Reworking a minibinder against a Methanospirillum endonuclease

The target is an endonuclease from Methanospirillum, or possibly one domain of it: MRSTNSNYWTRRTAEYSARDYLVDHGYTVIRVAESHTHEPVGINLIAWKKDGNVLFICARSIRRGSIKTDIEALSKLVQSSRYPGSVEYWVRYKAGWRRYLVDAGGAIPLPVLL

The starting binder has 74 residues: SEEEEELLKIAQAVVAIHAEGYKDVTVESLTMEEKIKETENSGVYIMRTSKGDRYLLIIKDGEASIIVLEKVNQ

Predicted starting complex, target first:
């Protein structure tokens, strides 16, 4: 039996895991406050290195049948918003991350992280 | 001057924050906490209010938008 609170906790777990990975790899990371995330899919992490590209990340735990729908929503977000950096979708699996670079036309898979 | 450019960014941020419905933020209450990235017509900045609210100001090709990072009273 799933609830809104269950989705909240799984999303926070994915956010923290992605943040920890990024910090371990030299990024400064800011979490976007959950109280202002009104859409089912949106940017929840912003990460950068000094003088580097800025990453706008939607990090989520895997859900059945969600990847295509989430990519479509993020692609629409990219179409309607102008991000001065890269928009990425990170999907948390039990054993690692599936990642995608998202643009207005869709998404390109990035290397899997373990 | 650098001070004038920063004031312009603060004004742009206030306009964008008001557009999102947060009308109690003023130019006098908002400061630039960090410049994450800046180019001629684009940038990413962390803005902080005197109350401690934090916003990400995004400027892309002269157009400003905002992501709410943290709200103290929520």
């Amino acid at each position: 039996m799933r609830s809104t609170n269950s989705n909240y906790w799984t999303r926070r777990t994915a956010e923290y895991s992605a943040r920890d990975y990024l910090v371990d790899h030299g990024y400064t990371v800011i979490r976007v406050a959950e109280s202002h995330t009104h859409e089912p899919v949106g940017i929840n992490l912003i990460a950068w290195k000094k003088d580097g590209n800025v990453l706008f990340i939607c990090a989520r735990s895997i859900r059945r049948g969600s990847i295509k729908t989430d990519i479509e929503a993020l692609s629409k977000l990219v179409q309607s918003s102008r991000y001065p950096g890269s928009v990425e979708y990170w999907v948390r699996y039990k054993a690692g991350w599936r990642r995608y670079l998202v643009d207005a036309g869709g998404a390109i898979p990035l290397p899997v992280l373990l | 001057s650098e001070e004038e450019e920063e004031l312009l960014k603060i004004a742009q941020a206030v306009v964008a924050i008001h557009a999102e419905g947060y009308k109690d933020v003023t130019v006098e209450s908002l400061t630039m906490e960090e410049k994450i990235k800046e180019t001629e017509n684009s940038g990413v900045y962390i803005m902080r209010t005197s109350k401690g609210d934090r916003y990400l100001l995004i400027i892309k090709d002269g157009e400003a938008s905002i992501i709410v990072l943290e709200k103290v009273n929520q």

The site is a largely hydrophobic patch, formed by target strand residues I30, R31, I46, W48 and F56 and loop residues V32, A33, V54, R82, Y83 and P84. The binder covers it with four strands. On the first, I36 meets target W48 and K37 meets V54. On the second, V44 meets target P84 and I46 meets I30.

The third strand sets L56 against target I46, I58 against F56, Y83 and P84, and K60 against R82 and P84. Next, binder loop residue D61 forms a salt bridge with target R82. On the fourth strand, I67 touches target V32, while L69 touches I30 and shares a backbone hydrogen bond with A33.

Every structure and outcome described here is computed rather than measured. Each design makes its swaps on the template, the best design so far, and is compared with it.

1. I58L + E63D makes the binder far more likely to bind, by the model, and becomes the template. Leucine touches the same target F56, Y83 and P84 as isoleucine. On the fourth strand, E63 has no lasting partner, whereas the shorter D63 forms a salt bridge with target R82. Either the added charge pair or a better hydrophobic fit could account for the gain.

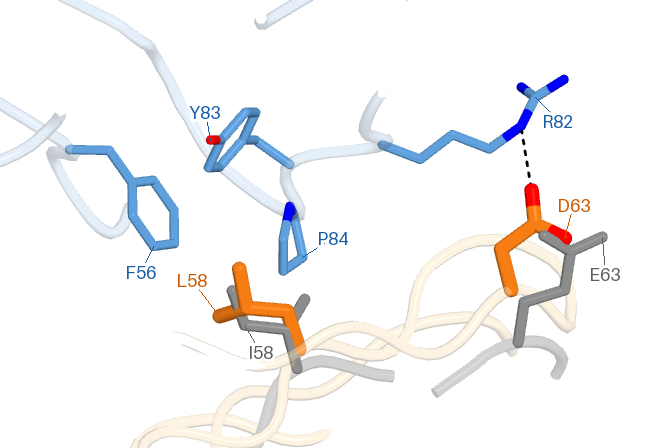
I58L + E63D beside target F56, R82, Y83 and P84, with old side chains in gray, new ones in orange and target residues in blue. The close-ups each come from a single predicted structure, whose polar contacts are dashed; the discussion ignores those that don't recur across predictions.

2. With L56P + L69V, predicted binding is much less likely. The two leucines cover target I46 and I30 in the template, but this design cannot be placed reliably. Proline lacks the backbone NH that strands use to pair, so it may disrupt the third strand, and valine has less reach than leucine.

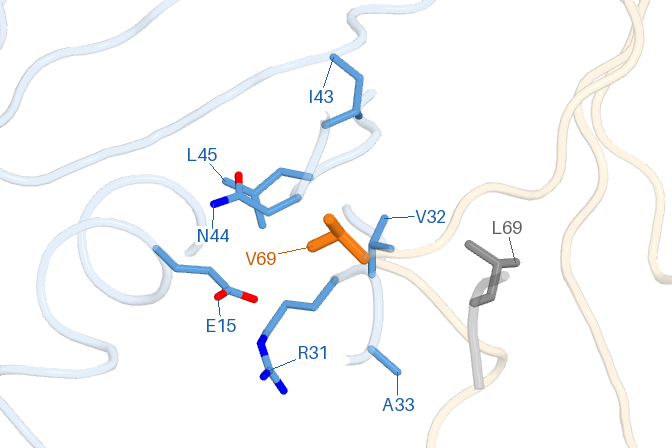
L69V laid onto the template's pose, near target R31, V32, A33 and L45.

3. L58Q + D63M is far less likely to bind, according to the model. Polar Q58 keeps target P84 but loses F56 and Y83, and neutral M63 gives up R82. The binder shifts, gaining a few contacts elsewhere while its L56 and K60 lose theirs. Glutamine probably suits the aromatic patch poorly, though a salt bridge disappears at the same time.

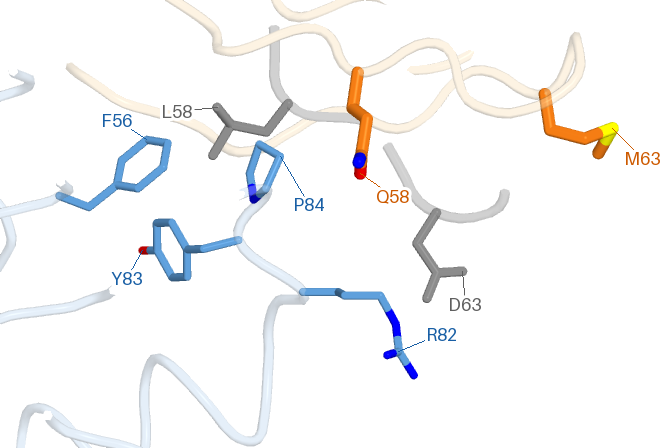
L58Q + D63M with target F56, R82, Y83 and P84.

4. E20D + K37R leaves the modelled chance of binding about the same, and the template stays. Position 20, in the binder's helix, has no steady contact with either acid. Like lysine, R37 touches target V54 and hydrogen-bonds to the G52 backbone. It also reaches target D51 and the K49 backbone, with no evident benefit.

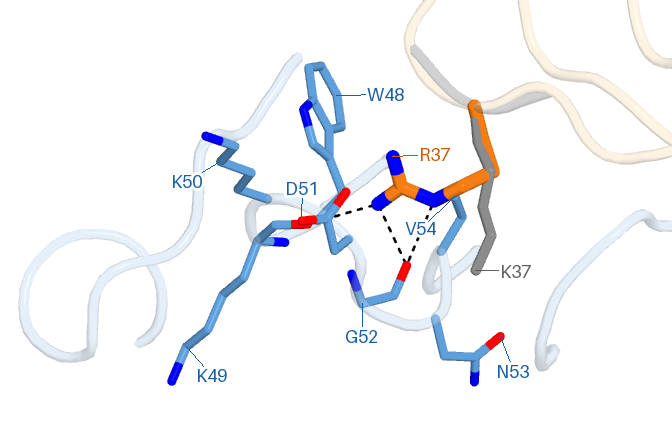
K37R beside the target stretch from W48 to V54.

5. The model rates L56S + L69M much less likely to bind. It finds no dependable placement, so the new contacts are unknown. Small, polar serine is a plausible liability where leucine covers target I46, although the flexible methionine that replaces the leucine on target I30 may contribute.

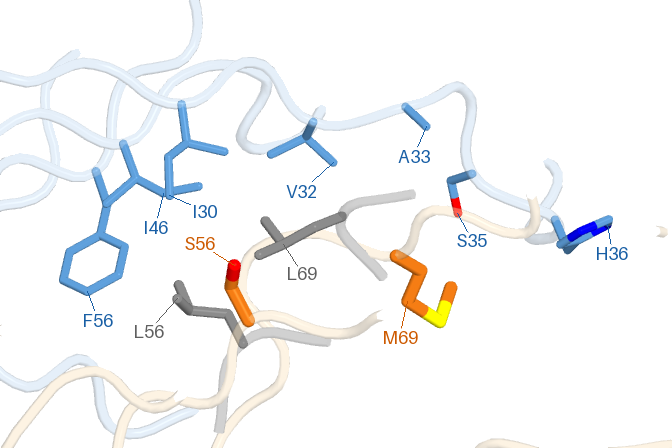
L56S + L69M overlaid on the template's pose, near target I30, V32, I46 and F56.

6. K37M + L58M is more likely to bind in the model, and both swaps enter the template. M37 gives up the hydrogen bond to target G52, keeps V54 and adds P84. M58 retains target F56, Y83 and P84, and binder I67 now reaches F56 too. Pliable, nonpolar methionines may settle well around this patch, but neither can be credited alone.

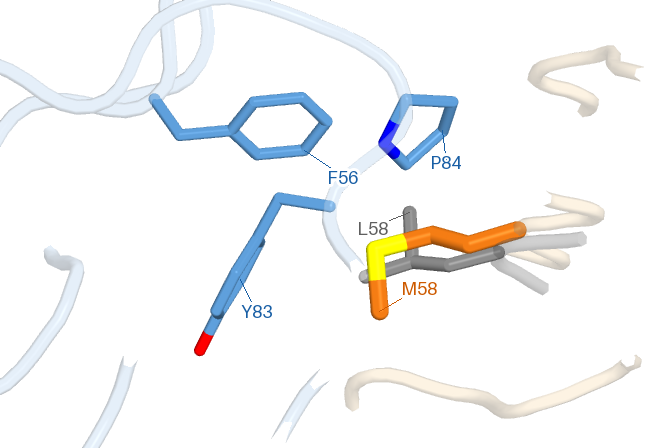
L58M against target F56, Y83 and P84.

7. L69F + Q74R lowers the predicted likelihood of binding. F69 preserves both the contact with target I30 and the backbone bond to A33, while the binder's last residue stays free. Binder I67 loses target F56, which hints that the bulky ring nudges the fourth strand.

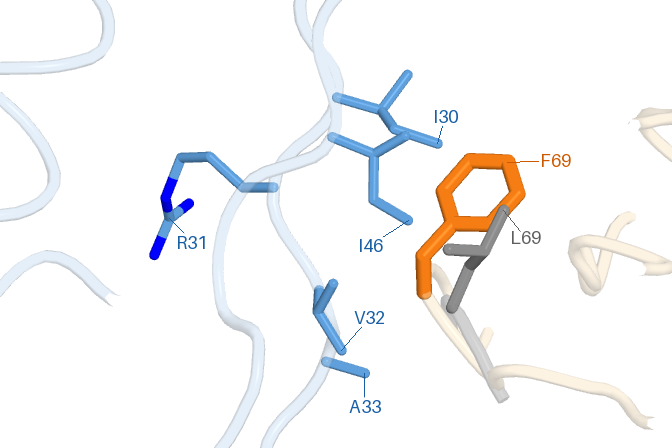
L69F among target I30, R31, V32, A33 and I46.

8. For M58Y + K60Q, the computed chance of binding falls sharply. The binder shifts, and both positions let go of the target surface formed by F56, R82, Y83 and P84. Binder D63 loses its salt bridge, and I67 its contact with F56. Tyrosine may be too bulky here, or glutamine a poor substitute for lysine.

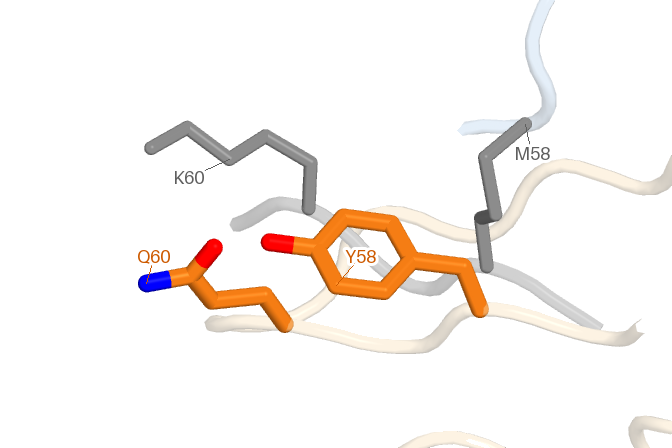
M58Y + K60Q with the old binder laid onto the new pose and no target residue near enough to draw.

9. I46L + Q74F is about as likely to bind as the template, by the model, and is not kept. Binder L46 rests on target I30 just as isoleucine does, suggesting some freedom of shape at this size. Position 74 again finds no lasting partner.

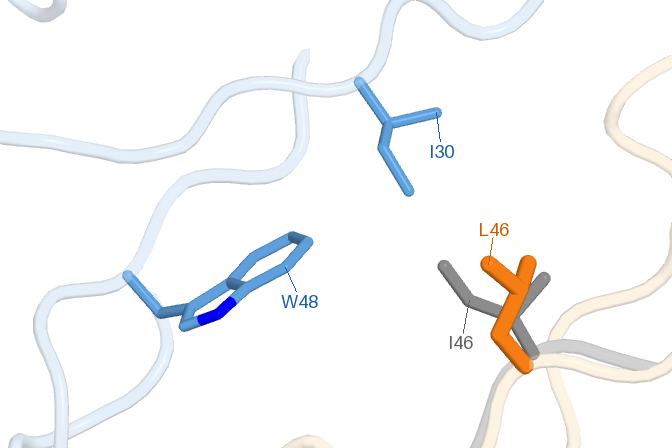
Binder swap I46L beside target I30 and W48.

10. After K60E + E70R, the model finds binding far less likely. E60 still touches target R82 and P84. Position 70, previously free, gains a salt bridge to target E34 and a backbone bond to R31, and the bond to A33 passes from binder L69 to V68. However, R70 sits close to the positive target residues R12 and R31. That repulsion, the altered strand pairing or the loss of lysine may outweigh the new contacts.

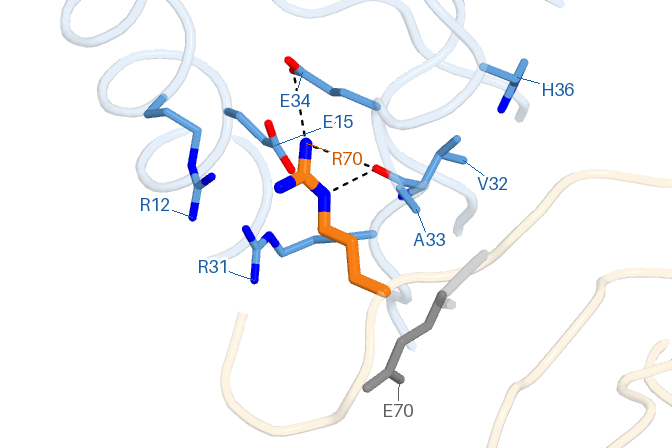
E70R with target R12, R31, A33 and E34.

11. I36F + D61N comes out much less likely to bind, with no trustworthy pose in the prediction. In the template, I36 lies against target W48 and D61 pairs with R82. Phenylalanine could crowd the tryptophan, and neutral asparagine cannot form a salt bridge, so both swaps are suspects.

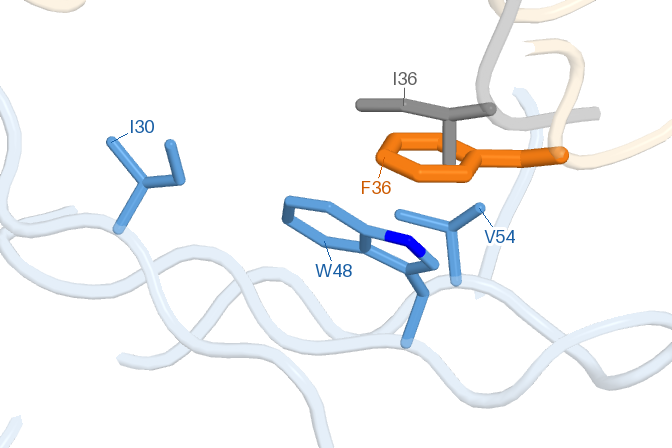
I36F near target I30, W48 and V54.

12. I36A + M58K greatly reduces the modelled likelihood of binding. The binder adopts a different pose, with position 36 off target W48 and position 58 off F56, Y83 and P84. Alanine is probably too short for the first contact, and lysine would bring a charge into the hydrophobic second one.

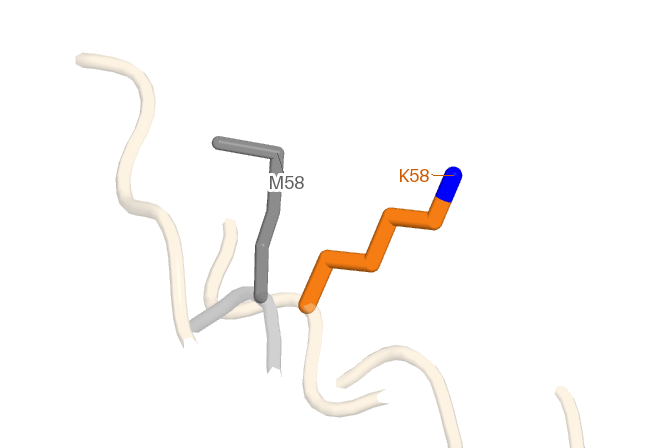
M58K with the old binder superimposed on the new pose and no target residue within drawing range.

13. E34R + V68L makes no real difference to predicted binding, so the template stands. Binder position 34 only grazes target W48, and as arginine it brushes T28 as well. L68 trades a faint contact with target V32 for a firmer one with target E34, while binder I67 loses F56. Both swapped positions seem peripheral.

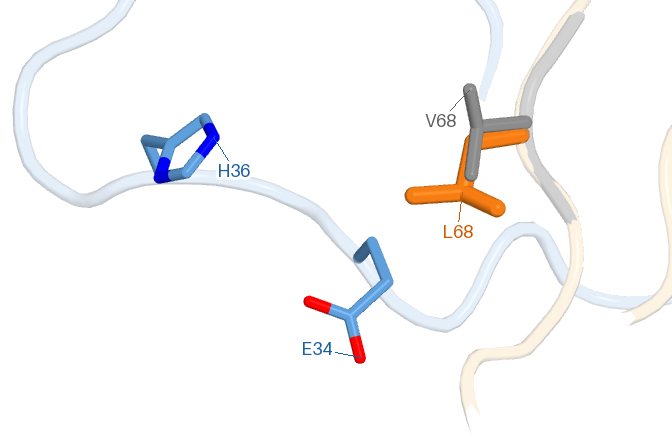
V68L beside target E34 and H36.

14. With V44I + D63E, the computed chance of binding holds roughly level, and neither swap is kept. The larger I44 adds target V54 and F56 to its P84 contact, but binder M37 loses V54, and E63 only skims target R82. The fourth strand also changes its backbone pairing, with V68 replacing L69 at target A33 and E70 bonding to R31. Gains and losses may cancel.

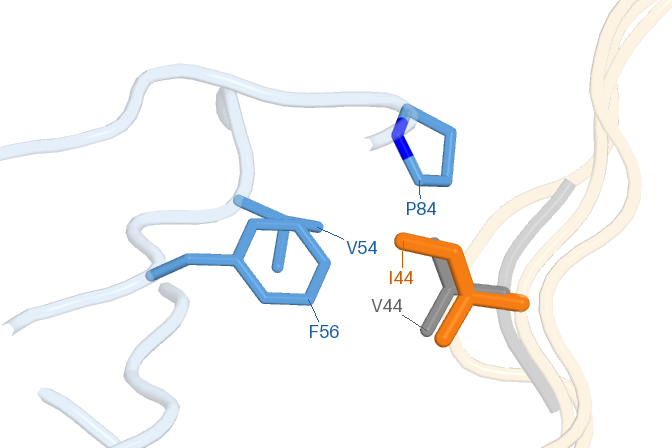
V44I against target V54, F56 and P84.

15. I36L + V44I is far less likely to bind, by the model. L36 still touches target W48, and I44 again gains V54 and F56 as binder M37 loses V54, so the contacts do not explain the drop. Since V44I is tolerated in design 14, suspicion falls on I36L or the combination. Isoleucine branches close to the backbone, a shape that generally suits strands.

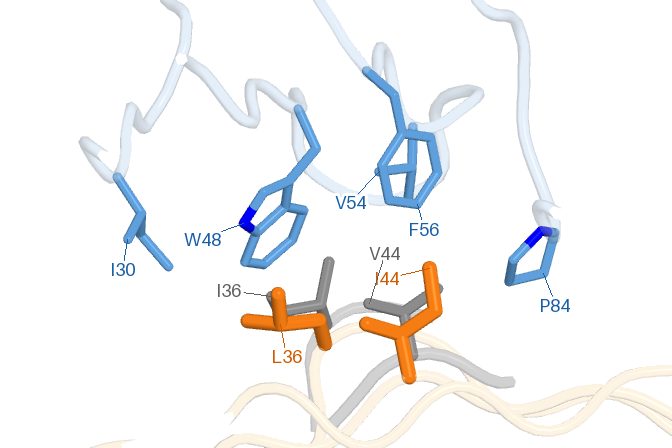
I36L + V44I with target I30, W48, V54, F56 and P84.

16. Under I46F + L69M, binding becomes much less likely in the model, and no reliable pose emerges. Both original side chains rest on target I30, so that contact is altered from two sides. The ring may be too large where leucine fits, but L69M also appears in design 5 and cannot be cleared.

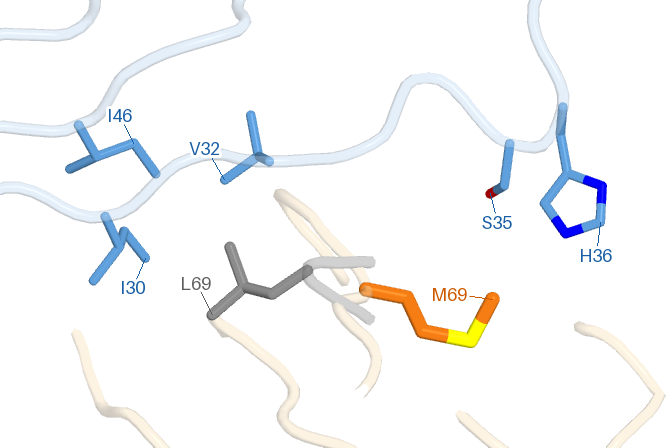
L69M near target I30, V32, S35, H36 and I46.

17. E34D + D63V leaves predicted binding essentially unchanged and is not carried forward. Binder D34 loses a glancing contact with target W48. V63 still leans on target R82 but has no charge to pair with it. The salt bridge from position 63 therefore looks dispensable in this template, perhaps because binder D61 supplies another.

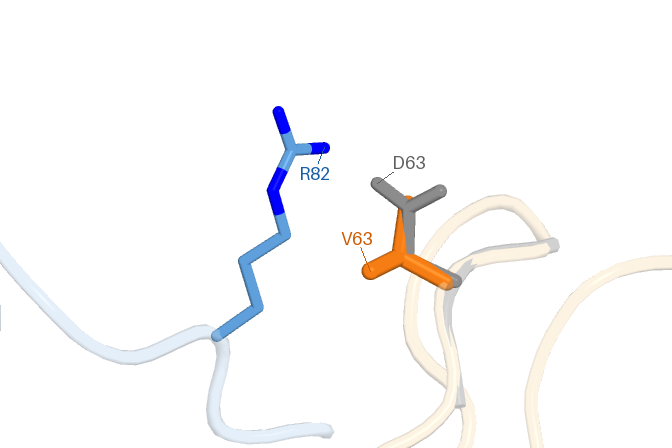
D63V beside target R82.

18. The model judges K60E + S65R less likely to bind. E60 keeps target R82 and P84, and position 65 moves from grazing R82 to grazing S80 and S81. Binder D63 loses its salt bridge and I67 loses target F56. As in design 10, an acid at 60 accompanies a decline despite the nearby arginine, possibly because it crowds negative charge beside binder D61 and D63.

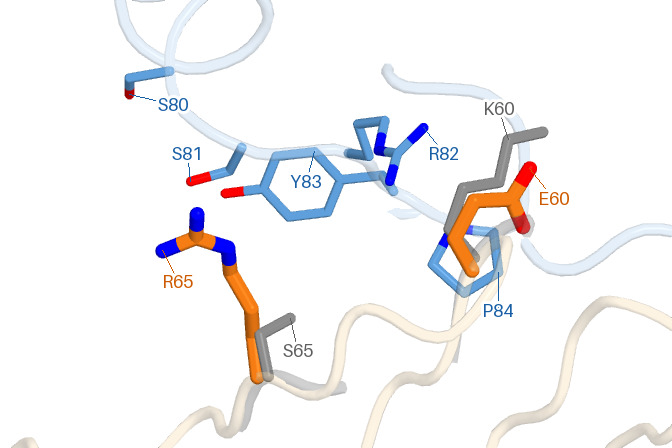
K60E + S65R along target S80 to P84.

19. M58I + D63E, which restores two starting residues, is predicted less likely to bind. E63 maintains the salt bridge to target R82 here. I58 holds target Y83 and P84, but both it and binder I67 lose F56. Thinner coverage of that ring is the likelier explanation.

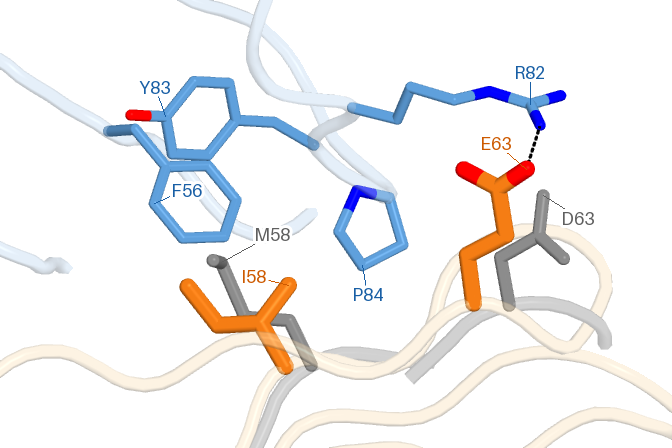
M58I + D63E with target F56, R82, Y83 and P84.

The best overall is design 6, which carries K37M + I58M + E63D relative to the start. By the model it is far more likely to bind than the starting binder, and its interface is predicted with confidence.

Its sequence is: SEEEEELLKIAQAVVAIHAEGYKDVTVESLTMEEKIMETENSGVYIMRTSKGDRYLLMIKDGDASIIVLEKVNQ

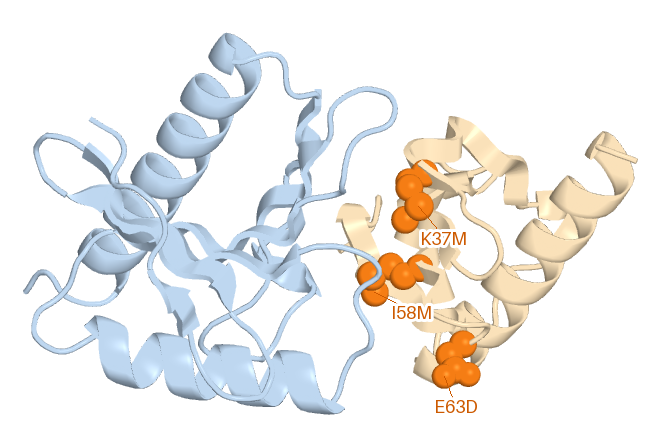
The final complex, with the target in pale blue, the binder in pale orange and the side chains of K37M + I58M + E63D as orange spheres.

For this target, the predictions favor a sheet of medium-sized hydrophobic side chains with charges at one edge. Binder position 58 does best with methionine or leucine against target F56, Y83 and P84, supported by binder M37, V44 and I67. The predictions also favor isoleucine at 36 against target W48, leucine at 56 against I46 and F56, and isoleucine or leucine at 46 against I30. Leucine at 69 adds to the cover on target I30 while its backbone pairs with A33. Around target R82, the favored arrangement is binder K60, D61 and D63, with some latitude at 63.

Because the swaps come in pairs, the things to avoid are inferences: aromatic rings at binder positions 36, 46, 58 and 69, polar or charged side chains at 56 and 58, proline within the third strand, glutamate at 60, and a positive charge near target R12 and R31. Extra contacts at the rim do not reliably improve predicted binding, so keeping the hydrophobic center well fitted comes first.